The target is a RimJ/RimL family protein N-acetyltransferase from Deinococcus.

Target sequence: MRPAGGWDPNPPLQTARLRLEPQRAGHAGAMQAVLADPRVHAFLPSSPPDVEALRERFARLESRRSPDGREGWLNWVVFPRLDGPALGTVQATVRPVAAEADLAYVFAPHAWGQGYGTEAVGALLSFLAGRWGVREAVAQVDTRNHASIRLLTRLGFRQTGFTPHADTFRGEGSDEFTFRLLLAAPRADGQAFR

Starting nanobody, numbered sequentially along the chain: QVQLVESGGGLVQAGGSLRLSCAASGSTFSSANMGWYRQAPGKQRELVAAINSEGITYYADSVKGRFTISRDNAKNTVYLQMNSLKPGDTAVYYCNLRSRDYYWVLSYWGQGTQVTVSS

Predicted complex (target, then binder):
């Protein structure tokens, strides 16, 4: 199901301190710089892709859709509202029929500890609930990724599942928690949803 | 792009056996992590069994010893052999494929196959 009204499925978003730019091929350099720090890969597989591989991938993702058209594949690069390098990326895979979205995000070390992740993912959640009609957000997190767990808890997610050995990278199994957040529909009187 | 088709569900008496199959299309099967989930009416979808790309398996406590997950990479197929079935195993069973590329994790689901265990 596509969004109603002919609107942009992956528009620019803004917060008090951030601008979230729709990810495009031209962001490859900025994201390669984010991914170059080994600390970013603590819970990701292998070496980061080179800039050409990122550019090619980002170009393919500009369709904002899965190849069968059933899912929204939405991606933003996060920047400070003022000048500055990219802080990270936020992503949603939207299944409109189920009113559900899987979330992912990666932030550079220079962005850590400043609440940017919570702020960016919060804006994404509001956009998904309002414009895509998402009623449940899902995130899967390596059980050792305490920073991500704190971010999700701060946003009101609850742990609802556990998948041992959900992935393998760096020669080790990755156990994952599943976190879920119910998103309320906007009220007719304009009050914020819960 | 990945599509998943489950088969092998049906009606079976308690104590019986069924074998579920999930055929995947796409070039990423051999590097993917596969799982079987189930959902009974009014309940959340729960993990039943998983097998990663290295063949390491996991089973929920409720099925351990009765269910066996396996994969055949040449056929792009994952199986769930379900023995000693109980009425509490009644659910829609979903196949799941997880594919990682860089920092993207894509999760694909089949449409599900019904398993009904009568007493």

All structures and binding effects described here are computed predictions rather than measurements.

The first design makes two changes in CDR3, Asp101→Trp/Ser107→Gln, and is predicted to bind more tightly than the starting nanobody. Asp101 forms a salt bridge with the target's helical Arg57. Tryptophan gives that up but lays its broad ring against target Pro49, Ala53, Leu54 and Arg57. Meanwhile, Ser107 only grazes the target, whereas the longer glutamine reaches a hydrogen bond with target Gln140. Either change could supply the gain, and both carry forward in what is now the incumbent, the best design so far.

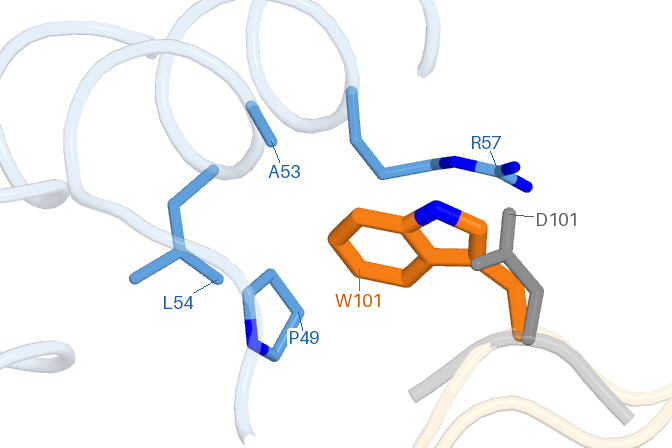
Asp101→Trp beside target Pro49, Ala53, Leu54 and Arg57, with the old side chain in gray, the new one in orange and target residues in blue. The close-ups each come from a single predicted structure, whose polar contacts are dashed; the text follows the consensus of the predictions, so the two can differ.

Trp101→Tyr/Tyr103→Ile underperforms the incumbent in silico by a wide margin, and no reliable binding mode emerges. In the incumbent, Tyr103 sits among target Met31, Leu35, Leu44, Thr89 and Val106. Smaller side chains may leave this largely nonpolar patch and the one around Trp101 underfilled, though the two effects cannot be separated.

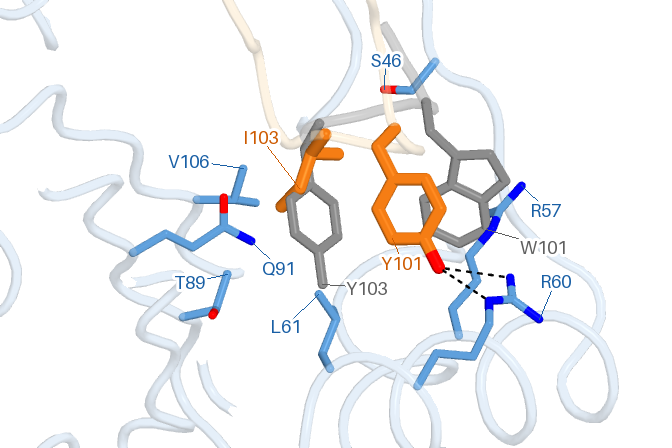
Trp101→Tyr/Tyr103→Ile, with target residues including Arg57, Thr89 and Val106.

With Arg100→Phe/Trp101→Thr, the nanobody is predicted to bind far more weakly, and its placement is uncertain. The incumbent's Arg100 rests on target Pro45 and forms a salt bridge with target Asp167. Phenylalanine cannot supply that charge, and threonine offers little of tryptophan's packing surface.

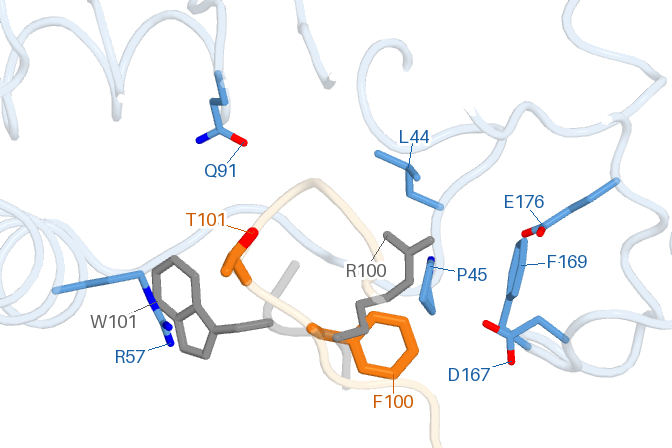
Arg100→Phe/Trp101→Thr, with target residues including Pro45, Arg57 and Asp167.

Arg100→Glu/Trp101→Gly falls far below the incumbent in silico, also without a dependable pose. Glutamate would bring a negative charge toward target Asp167, while glycine removes the neighboring ring altogether and may loosen the loop.

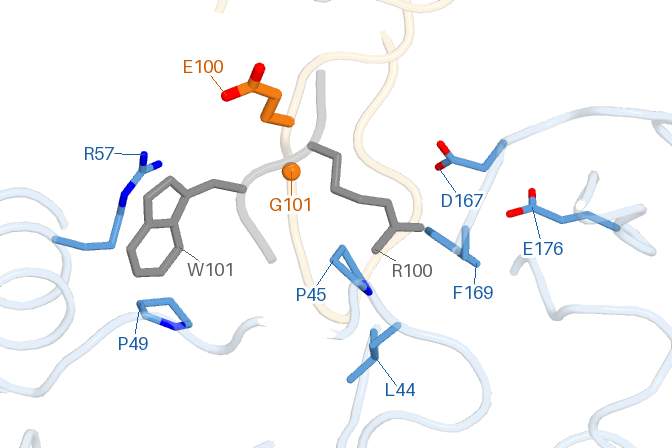
Arg100→Glu/Trp101→Gly laid onto the incumbent's pose, near target Pro45, Pro49, Arg57 and Asp167.

Arg100→Tyr on its own is predicted to bind much more weakly, and the complex cannot be placed with confidence. Because Trp101 is kept, this design isolates position 100. The likely lesson is that a neutral ring cannot replace the arginine's charge pairing with target Asp167.

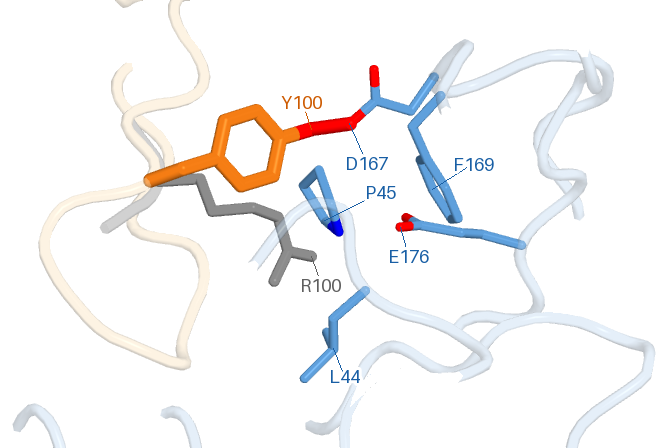
Arg100→Tyr near target Leu44, Pro45, Asp167 and Glu176.

The next design, Tyr102→Lys, underperforms in silico. The incumbent's tyrosine nestles against target Leu35 and the loop residues Leu44, Pro45, Ser47, Pro48 and Pro49, and hydrogen-bonds to target His41. With lysine, the nanobody adopts a different pose in which position 102 lies against target Phe43. A flexible, charged chain probably suits the original leucine- and proline-rich surface less well than a flat ring.

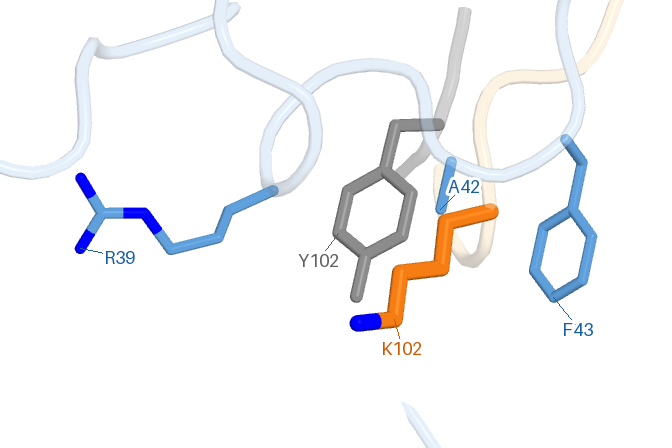
Tyr102→Lys near target Arg39, Ala42 and Phe43, with the old binder laid onto the new pose.

Arg98→Ile/Trp101→Glu is predicted to bind far more weakly and yields no trustworthy pose. In the incumbent, Arg98 forms salt bridges with target Asp167 and Glu176 and a hydrogen bond with target Gln140, none of which an isoleucine side chain can make. Glutamate at 101 could in principle pair with target Arg57, but it sacrifices the ring's packing. Either loss may be responsible.

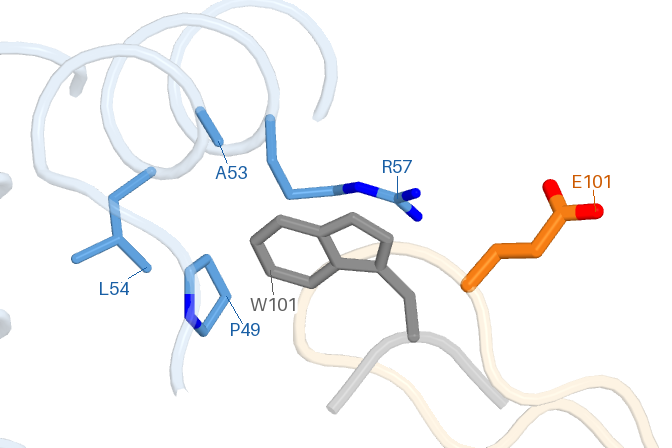
Trp101→Glu laid onto the incumbent's pose, beside target Pro49, Ala53, Leu54 and Arg57.

Tyr58→Leu/Tyr102→Leu underperforms badly in silico. In CDR2, Leu58 still rests on target Pro164, as the tyrosine does. Leu102, however, keeps only target Pro49 from the tyrosine's broad set of partners. Binder Arg100 gains a salt bridge with target Glu176, while Arg98 loses its bond to target Gln140. The contacts point toward position 102, suggesting that nonpolar character alone is insufficient there, but the change at 58 may contribute.

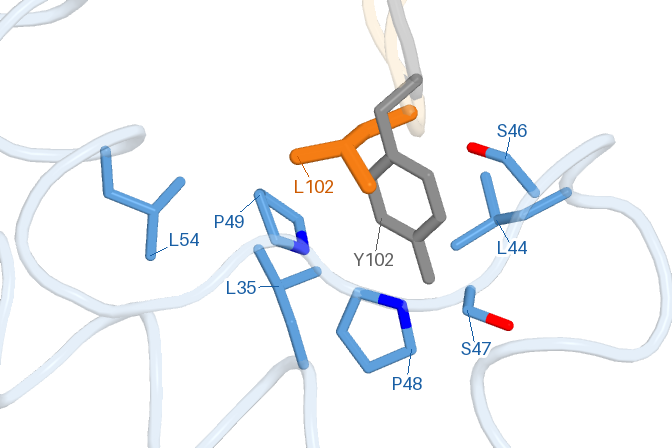
Tyr102→Leu among target residues including Leu35, Leu44, Pro48 and Pro49.

Asn33→Tyr, in CDR1, is predicted to bind more tightly. The asparagine hydrogen-bonds to target Asp167 and the backbone of target Ala166. Tyrosine instead bonds to target His165, including its backbone, and stretches along the strand residues Ala166, Asp167 and Thr168. It seems to help by adding packing while still hydrogen-bonding. Binder Tyr37 also comes to rest on target Thr163, although binder Asn52 loses a bond to target Thr168. This design becomes the incumbent.

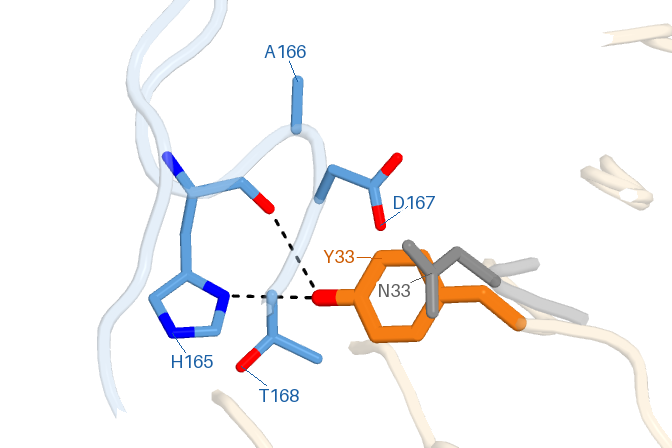
Asn33→Tyr beside target His165, Ala166, Asp167 and Thr168.

Tried again with Tyr33 in place, Arg100→Tyr strongly underperforms in silico. The nanobody takes a different pose, with the ring against target Leu44 and Asp167. Touching the aspartate appears to be a poor substitute for forming a salt bridge with it.

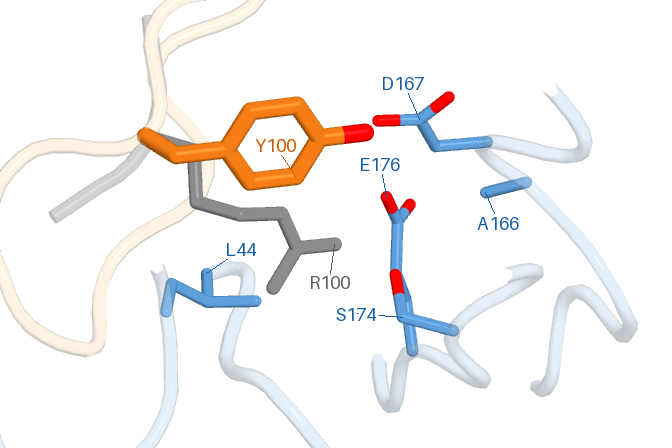
Arg100→Tyr near target Leu44, Asp167 and Glu176, with the old binder laid onto the new pose.

Asn52→Ala/Trp104→Glu outperforms the incumbent in silico. Position 52, in CDR2, only brushes target Thr168 before and after. Trp104 lies against target Arg57, Leu61 and Gln91. Glutamate keeps the packing on the first two, adds a salt bridge with Arg57, and bonds through its backbone to Gln91.

The pose shifts as well: binder Arg100 gains a hydrogen bond to the backbone of target Thr168, and the backbone of binder Tyr102 bonds to target Gln91. The new charge pair is a plausible source of the gain, but neither change is tested alone. Both pass into the new incumbent.

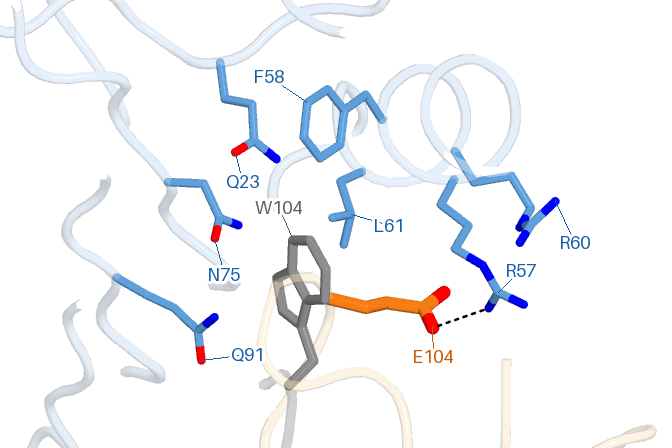
Trp104→Glu among target residues including Arg57, Leu61 and Gln91.

Tyr102→Asn is predicted to bind more weakly. In the shifted pose, the tyrosine lies on target Leu44 and the strand residues Ala104, Tyr105 and Val106, and hydrogen-bonds to the backbone of Tyr105. Asparagine merely skims target Ser46 and Arg57, and binder Val105 loses contact with target Trp73. The small amide seems unable to fill the ring's place.

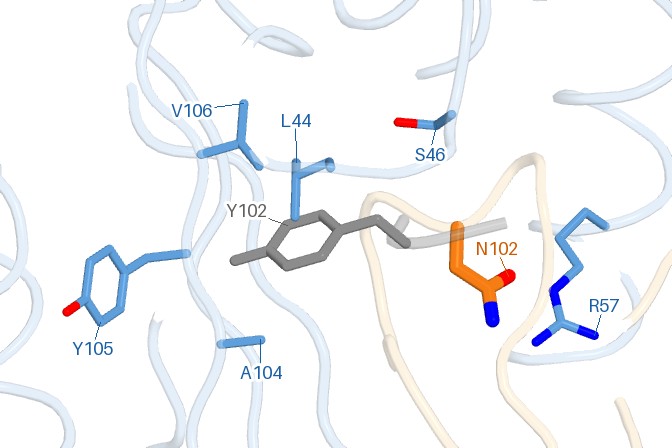
Tyr102→Asn with target Leu44, Ser46, Arg57, Ala104, Tyr105 and Val106.

Far weaker binding is predicted for Tyr102→Asp/Tyr103→Val. Asp102 finds a salt bridge with target Arg57 but abandons the tyrosine's contacts along the strand. Tyr103, which by now lies on target Leu35, Pro49 and Leu54, gives way to a valine that reaches only Leu35. The added charge pair apparently cannot make up for removing both rings.

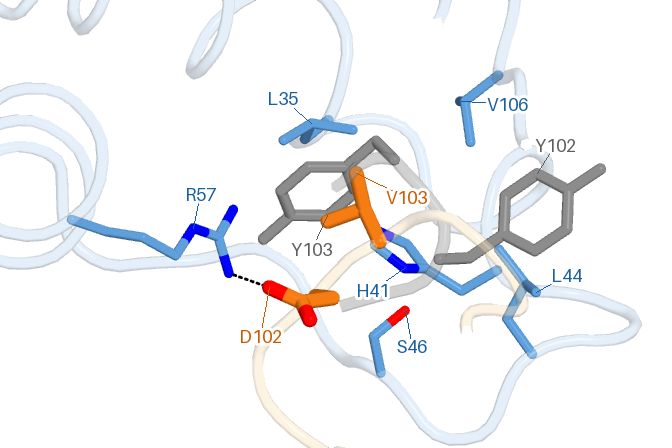
Tyr102→Asp/Tyr103→Val near target Leu35, Leu44, Arg57 and Val106, with the old binder laid onto the new pose.

Tyr33→Asn/Leu106→Val underperforms by a large margin in silico. Asn33 hydrogen-bonds to target Asp167 and the backbone of Thr168 but lacks the ring's packing. Leu106 touches target Ala104, whereas the shorter valine has no consistent partner. The pose shifts, and binder Tyr102 loses its hold on target Leu44, Gln91 and Tyr105. This agrees with the earlier preference for tyrosine at 33, although the valine's share is unknown.

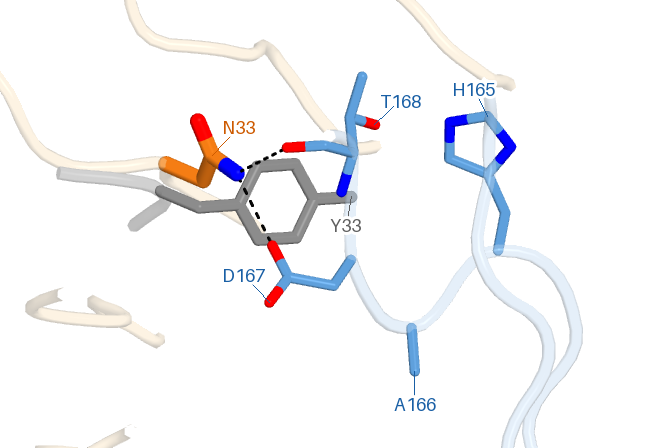
Tyr33→Asn beside target His165, Ala166, Asp167 and Thr168.

Ser99→Tyr/Arg100→Tyr is predicted to bind more weakly. Ser99 scarcely meets target Pro45, and its bulkier replacement finds no lasting contact. Tyr100 rests on target Pro45 and hydrogen-bonds to Asp167, but lacks the arginine's salt bridge and its bond to target Thr168. As the pose shifts, binder Arg98 pairs with Asp167, while binder Tyr102 loses target Leu44 and Gln91. The result fits the other losses seen when Arg100 is replaced.

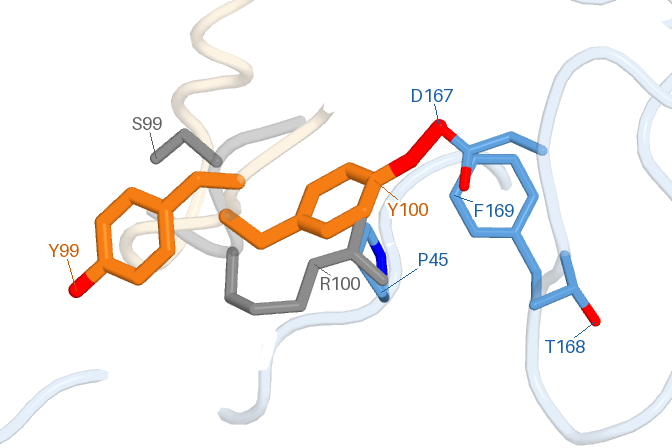
Ser99→Tyr/Arg100→Tyr near target Pro45, Asp167, Thr168 and Phe169.

The best design overall is therefore Asn33→Tyr/Asn52→Ala/Asp101→Trp/Trp104→Glu/Ser107→Gln. It is predicted to bind far more tightly than the starting nanobody, with a confidently modelled interface.

Final sequence: QVQLVESGGGLVQAGGSLRLSCAASGSTFSSAYMGWYRQAPGKQRELVAAIASEGITYYADSVKGRFTISRDNAKNTVYLQMNSLKPGDTAVYYCNLRSRWYYEVLQYWGQGTQVTVSS

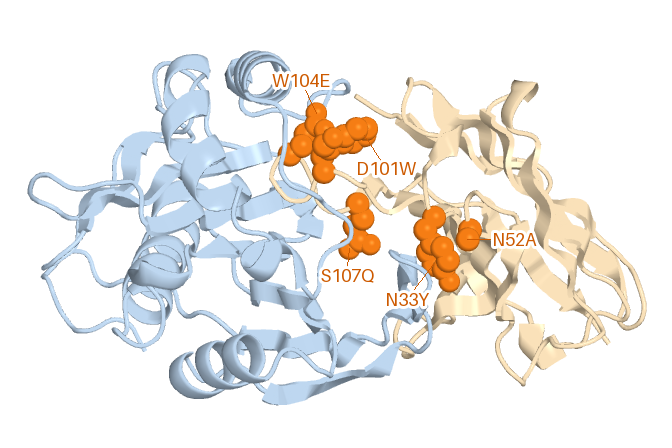
The final complex, with the target in pale blue, the binder in pale orange and the side chains that differ from the start as orange spheres.

Against this target, the predictions favor a CDR3 that matches charges on two sides and packs rings between them. Arginines at binder positions 98 and 100 face the target's acidic Glu176 and Asp167, while glutamate at 104 faces target Arg57. Tyrosines at 102 and 103 cover the nonpolar surface formed by target Leu35, Leu44, Pro49, Leu54 and Val106. In CDR1, tyrosine at 33 combines packing with hydrogen bonding along target His165 to Thr168. Trp101 against target Arg57 and Gln107 bonded to target Gln140 complete the picture.

The support is firmest for Tyr33, Arg100 and Tyr102, each tested by single changes, while the other preferences rest on paired changes. The predictions disfavor removing the positive charge at 100, replacing the ring at 102 with an aliphatic, small polar or charged side chain, and designs that shrink the rings at 33, 101 or 103.